Single-residue changes in a nanobody designed against a bacterial DUF3037 domain-containing protein

The starting design was a 120-residue nanobody, modelled with its CDR3 loop lying along a strand of the target, a bacterial DUF3037 domain-containing protein, and against the neighbouring helices. All structures and binding changes described here were computational predictions, not observations.

Target sequence: MTGLSPFSYALVRVVPRIERGECVNVGVLLFCKSRDFLALGVRIDDARLAAFSPGLDLGAVRAALAGWAGTCAGDGPAEGKSLGERFGWLTAPRSTIVQPGPTHLGLTGDPEAELARLVELLVG

Starting design: DVQLVESGGGLVQAGGSLRLSCAASGFTFGDYRMYWGRQAPGKGREWVSDINGDGSSTYYASSVKGRFTISRDNAKNTLYLQMNNLKPEDTALYYCVKQEFTGPLLNYVWGQGTQVTVSS

Computed backbone of the complex, before any changes:
Amino acid sequence: MTGLSPFSYALVRVVPRIERGECVNVGVLLFCKSRDFLALGVRIDDARLAAFSPGLDLGAVRAALAGWAGTCAGDGPAEGKSLGERFGWLTAPRSTIVQPGPTHLGLTGDPEAELARLVELLVG
Amino acid sequence: DVQLVESGGGLVQAGGSLRLSCAASGFTFGDYRMYWGRQAPGKGREWVSDINGDGSSTYYASSVKGRFTISRDNAKNTLYLQMNNLKPEDTALYYCVKQEFTGPLLNYVWGQGTQVTVSS
């Protein structure tokens, strides 16, 4: 690609108790249609999560993130869906321990490098 | 290259037991959290259990807790799943799974699986 492409991203957040509205960023989901790119980048720090919420089920968090990664790859119910459909599905509002943040837009020449940069900048 | 080779599946009567093994190679086995996943006919993949690198922390799906035990032998680069009191609903292709990172990108490496069939 010789130019910049539009992309969308959302933070991926752990929300131990929805009624409290408190969250911790653990990753970034990035979608770039023109480059056929959809991927989940994470930074998981068990000590930080345990300090944030001592009763948090870290196994459940990992299972949820594995489900997100599977959706990006087209596993299970995501089979046959476009990358944009998968992104829309993952960024839809939900009442779960792992949730998307708001969708943001940007431009990039390299979506994989951009995802890595956003994880470094925004997650930890 | 990462390789995960499962074995120990088979046909067993309800109430019976099986022990699954996964031979791992191509990475420093003891540094990584490992998983057992399964896929029943016509269903999506589900997580069954996982264990951290030194074996000190385990997790089980509610459907198998109390019946299945995950363990590892880091000296032999081998992951195990002891399955007791098997039920027909445990029938599935069972996979050894390693969490994979390319930079921050989260992916998983799945083995080819070993079939477990529980007859009533």
């Amino acid at each position: 690609m010789t130019g910049l492409s539009p992309f969308s991203y959302a933070l991926v957040r752990v929300v131990p108790r929805i009624e409290r509205g408190e969250c911790v960023n653990v990753g970034v989901l990035l979608f770039c249609k023109s480059r056929d790119f959809l991927a989940l980048g994470v930074r998981i720090d068990d000590a930080r999560l345990a300090a944030f919420s001592p009763g948090l089920d870290l196994g459940a968090v990992r299972a949820a993130l594995a489900g997100w990664a599977g959706t990006c790859a087209g596993d299970g119910p995501a089979e046959g869906k476009s990358l944009g459909e998968r992104f829309g599905w993952l960024t839809a509002p939900r009442s779960t321990i792992v949730q998307p943040g708001p969708t943001h837009l940007g431009l990039t020449g390299d979506p994989e490098a951009e995802l890595a940069r956003l994880v470094e900048l925004l997650v930890g | 290259d990462v390789q995960l080779v499962e074995s120990g599946g088979g046909l067993v009567q309800a109430g019976g037991s099986l022990r699954l093994s996964c031979a791992a190679s191509g990475f420093t086995f003891g540094d990584y959290r490992m998983y057992w996943g399964r896929q029943a006919p016509g269903k999506g993949r589900e997580w069954v259990s996982d264990i951290n690198g030194d074996g000190s922390s385990t997790y089980y799906a509610s459907s198998v807790k109390g019946r299945f035990t995950i363990s590892r032998d880091n000296a032999k680069n081998t992951l195990y799943l002891q399955m007791n009191n098997l039920k027909p609903e445990d029938t599935a292709l069972y996979y050894c799974v390693k969490q994979e990172f390319t930079g921050p990108l989260l992916n998983y490496v799945w083995g080819q699986g070993t079939q477990v069939t529980v007859s009533s």

Numbering is sequential along each chain and follows no antibody scheme. In CDR3, binder P104 and L106 formed backbone-to-backbone hydrogen bonds with target V42 and L40, respectively, while binder F101, L105 and Y108 added side-chain packing. Binder W47 and Y59 rested on the target helix bearing G59, A63 and A66. Binder R33 lay against R62 of that helix, and binder R45 formed a salt bridge with target D75. Each mutant was compared with its parent, the best design up to that point.

Carrying N107K in CDR3, the binder was predicted to attach about as firmly as the parent. Neither asparagine nor lysine made a lasting contact with the target, which probably explains why the added charge mattered little. The parent was retained.

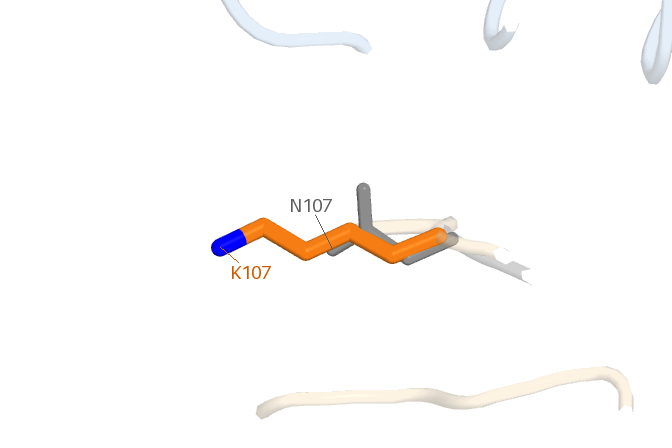
Binder change N107K, with the old side chain in gray and the new in orange; target residues, blue in the close-ups, are too distant to appear here. These views use one predicted model apiece and draw its polar contacts as dashes; the text counts only contacts that most of the models share.

After L105A in CDR3, the predicted affinity was far lower, and the change was dropped. Leucine had packed against target A39, E112 and L115, spanning a strand and a helix. The mutant could not be placed reliably on the target, suggesting that a lone methyl group was too small to anchor the loop there.

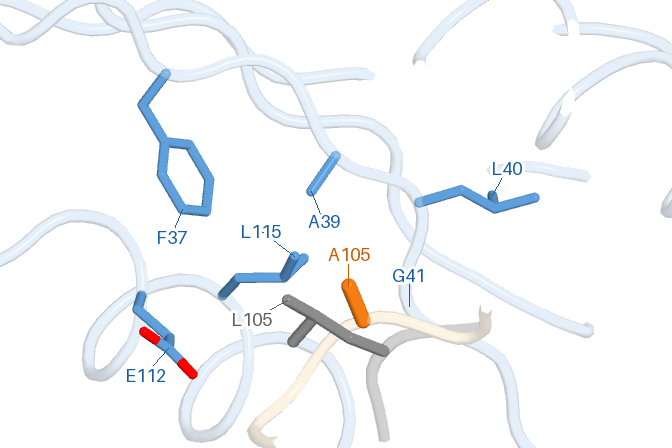
L105A laid onto the parent's pose, near target A39, E112 and L115.

R33Y in CDR1 pushed computed binding upward. Arginine had held a positive charge close to target R62, whereas tyrosine kept the packing and hydrogen-bonded to that residue. Binder D50 also gained a salt bridge with it. Replacing repulsion with attraction was the likely benefit, and this mutant became the parent.

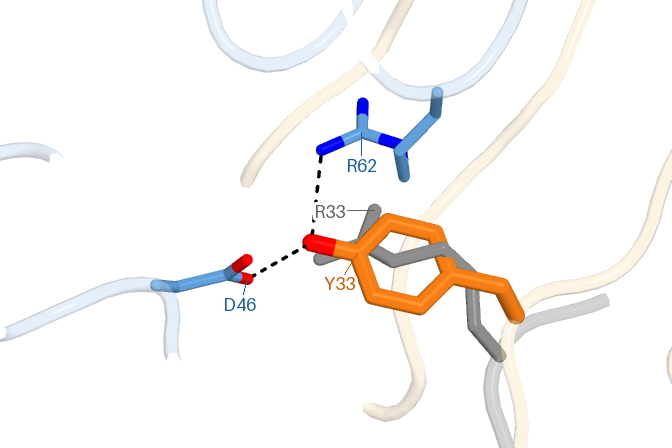
R33Y with target D46 and R62.

The P104N mutant was predicted to be detrimental and was set aside. Asparagine preserved the backbone hydrogen bond to target V42 and the contact with V119, but lost proline's contact with A116. A polar amide appeared to be a poor match for this nonpolar patch.

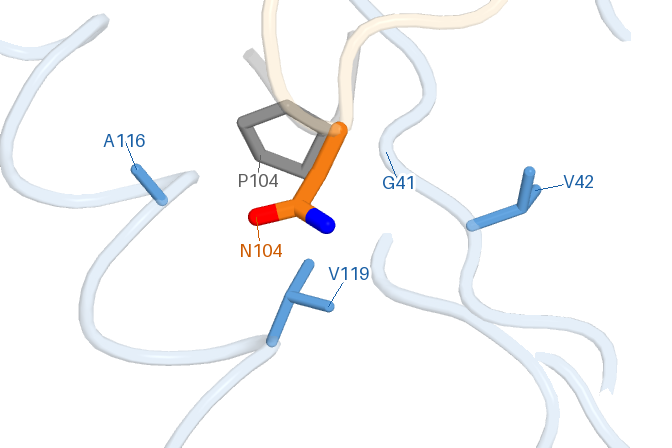
P104N with target G41, V42, A116 and V119.

With S57F in CDR2, the binder was expected to attach far less firmly, so serine stayed. It had only grazed target R62, and the mutant yielded no dependable model of the complex. A bulky ring may not have fitted beside the helix, although there were no new contacts from which to confirm this.

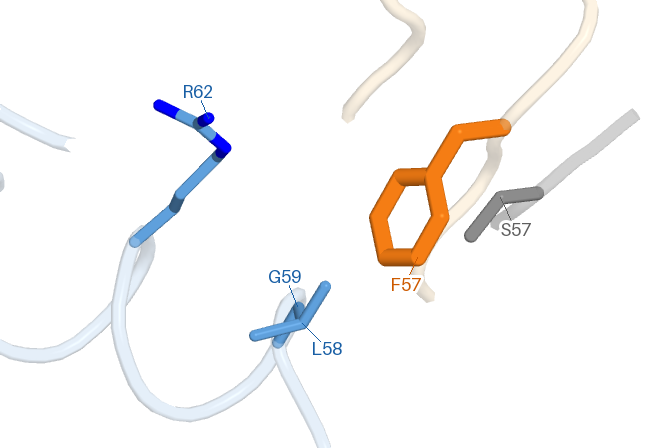
S57F with target L58, G59 and R62.

After L105I, the modelled affinity was higher, and the change was carried forward. Isoleucine touched the same target residues as leucine, A39, E112 and L115, so the contacts did not explain the gain. Branching closer to the backbone may have suited the site or the loop's strand-like conformation.

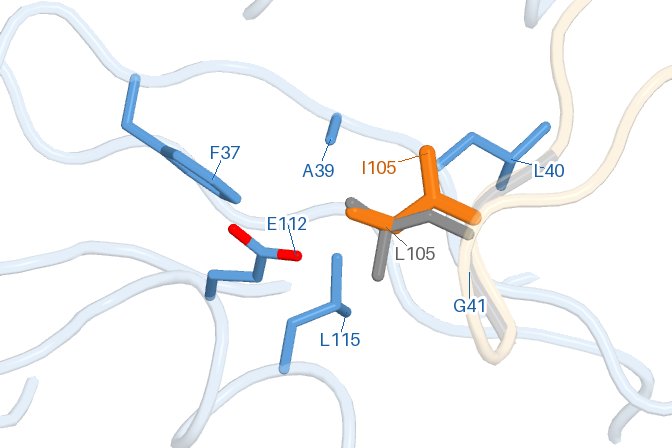
L105I among target residues including A39, E112 and L115.

L106M moved predicted binding downward and was not kept. Methionine maintained the backbone bond to target L40 and the packing against V42 and L65, but lost A69. Its flexible, unbranched chain probably filled the space between strand and helix less well than leucine.

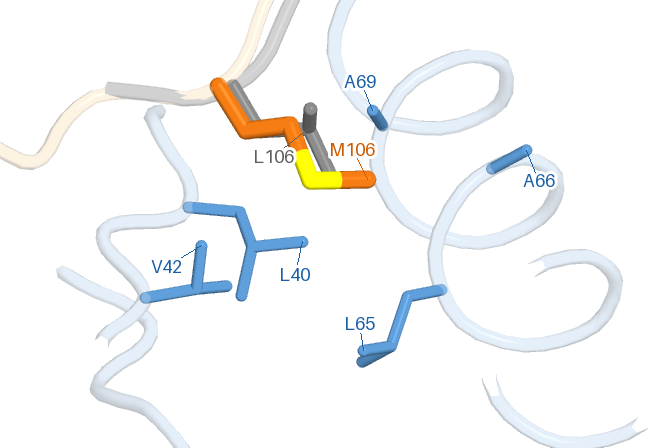
L106M with target L40, V42, L65, A66 and A69.

Y108F was computed to be essentially inconsequential, and the parent stood. Both rings lay against target A66 and A69, which suggested that the tyrosine hydroxyl contributed little in this parent.

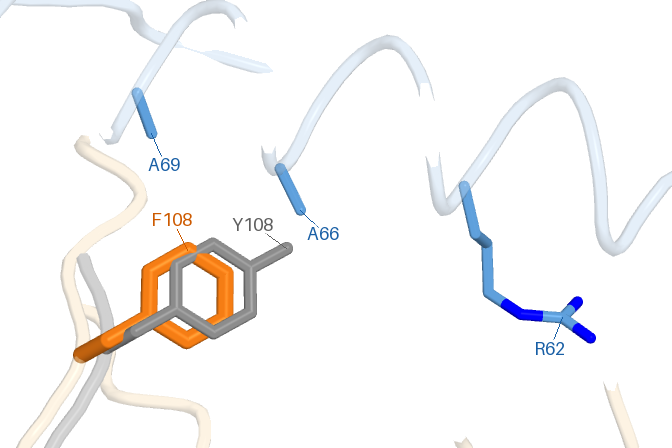
Y108F with target R62, A66 and A69.

Carrying P104V, the binder was predicted to hold the target more firmly. Valine retained the backbone bond to target V42 and the contacts with A116 and V119, and it also reached G41 and L115. A compact, branched hydrocarbon seemed to fill this nonpolar site more completely than proline. This mutant became the parent.

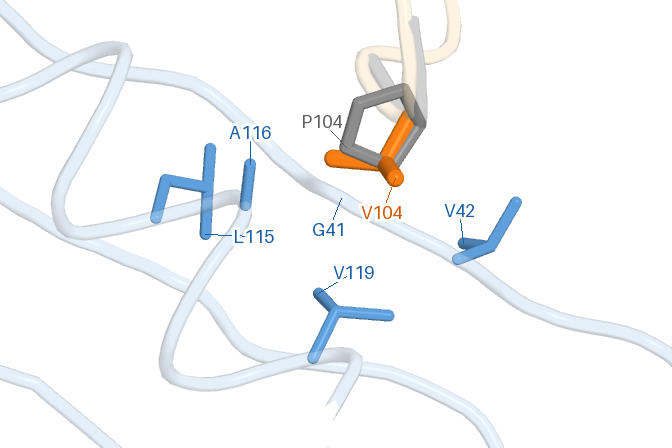
P104V with target G41, V42, L115, A116 and V119.

Following V104L, the expected affinity was lower, and valine was retained. Leucine kept the backbone bond and the packing against target A116 and V119 but gave up G41 and L115. A new contact between binder Y59 and target D57 evidently did not compensate. Shape appeared to matter more here than added hydrophobic bulk.

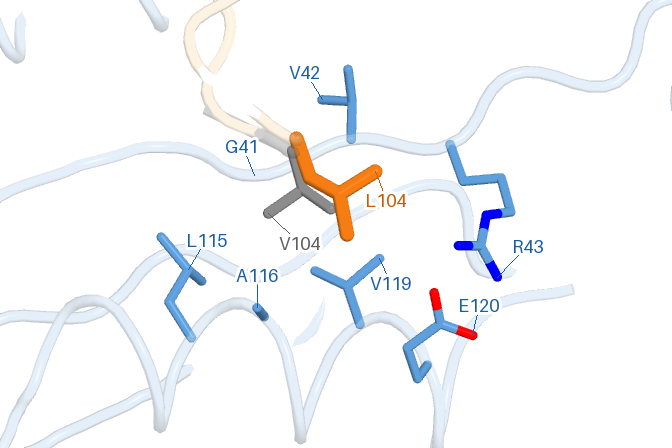
V104L among target residues including G41, V42, L115, A116 and V119.

Y108V drove modelled binding down and was discarded. Valine still touched target A66 but no longer A69. Elsewhere, binder W110 gained a contact with target D75, while binder D50 lost its salt bridge to target R62 and binder V104 parted from target L115. Removing the ring may therefore have shifted the wider interface.

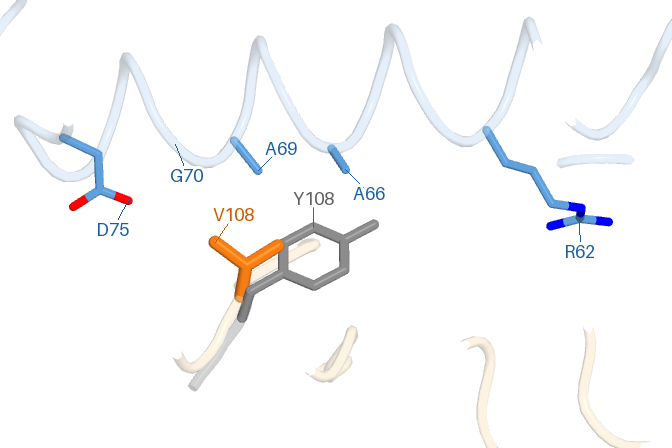
Y108V with target R62, A66, A69, G70 and D75.

The prediction for L106Y was strongly detrimental, leaving the parent in place. Leucine had fitted against target V42, L65 and A69, whereas no trustworthy bound arrangement emerged with tyrosine. The large, polar-tipped ring was probably too much for this space and may have disrupted the backbone pairing with target L40.

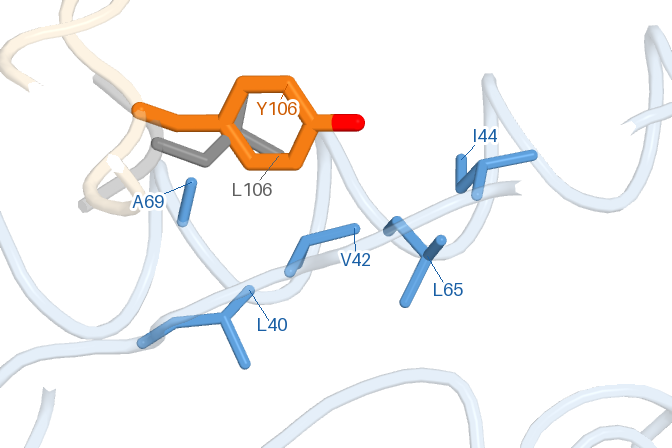
L106Y with target L40, V42, I44, L65 and A69.

With Y108I, the binder was computed to attach less firmly, and tyrosine was kept. Isoleucine touched both target A66 and A69, as tyrosine had, but the salt bridge from binder D50 to target R62 was again lost. Taken with the phenylalanine and valine mutants, this suggested that a flat ring seated the binder on the helix better than a branched chain.

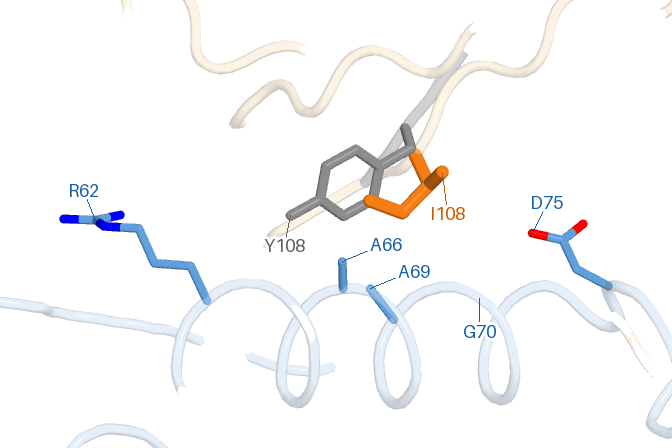
Y108I with target R62, A66, A69, G70 and D75.

After Q99E in CDR3, the predicted affinity was higher, and the mutant became the parent. Glutamine had made no stable target contact, but glutamate formed a salt bridge with target R62, while binder D50 lost its own and packed against target G59. Binder Y35 also met target R62, and binder Y108 hydrogen-bonded to the backbone of target A66, although binder L106 lost target A69. Extra negative charge near the arginine plausibly drove the gain.

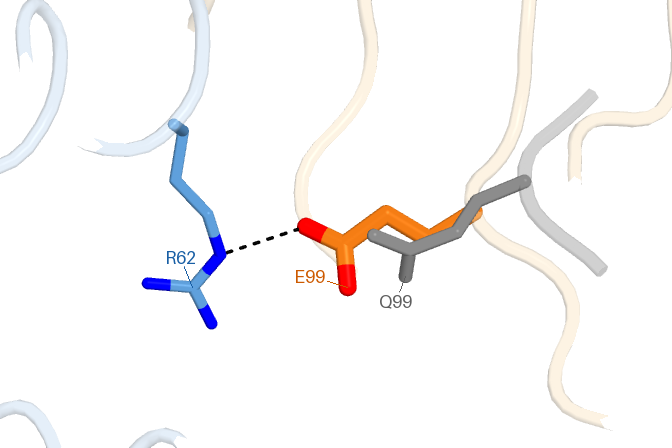
Q99E with target R62.

Y33N pushed computed binding upward and was adopted. In the parent, tyrosine had hydrogen-bonded to target D46 and packed against D46 and R62, whereas asparagine touched only R62. That arginine lost its salt bridge with binder E99, regained one with binder D50 along with packing, and received a hydrogen bond from the backbone of binder S57. The smaller neutral residue may have let it settle against CDR2.

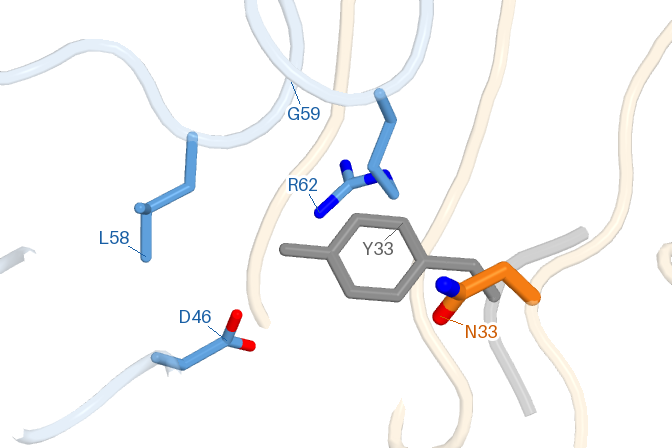
Y33N with target D46, L58, G59 and R62.

The best design overall combined R33N, Q99E, P104V and L105I. It was predicted to bind far better than the starting design, and its interface was modelled with confidence.

Final design: DVQLVESGGGLVQAGGSLRLSCAASGFTFGDYNMYWGRQAPGKGREWVSDINGDGSSTYYASSVKGRFTISRDNAKNTLYLQMNNLKPEDTALYYCVKEEFTGVILNYVWGQGTQVTVSS

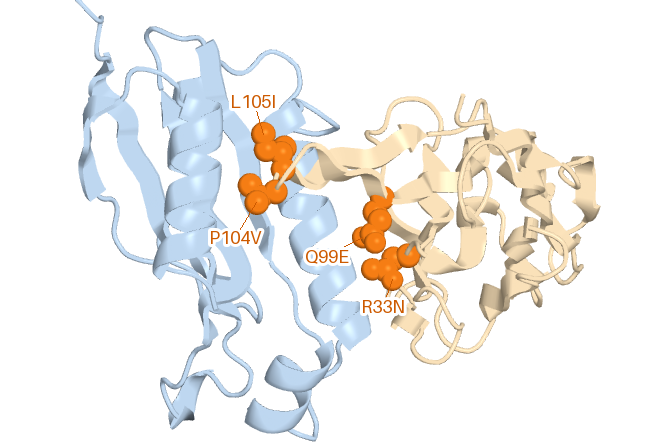
The final complex, with the target in pale blue, the binder in pale orange and the side chains that differ from the start as orange spheres.

Overall, the predictions favored a CDR3 that paired its backbone with target L40 and V42 and carried closely fitting nonpolar side chains. The preferred residues were valine at binder position 104, isoleucine at 105, leucine at 106 and an aromatic ring at 108 over target A66 and A69. Binder W47, Y59 and F101 also packed in the final interface but were not varied.

Around target R62, the predictions favored neutral polar and acidic partners: a small neutral residue at binder position 33, serine at 57 and glutamate at 99, although the final salt bridge came from binder D50. They argued against positive charge at 33, a bulky ring at 57, asparagine or the longer leucine at 104, truncation at 105, methionine or tyrosine at 106, and branched aliphatic residues at 108.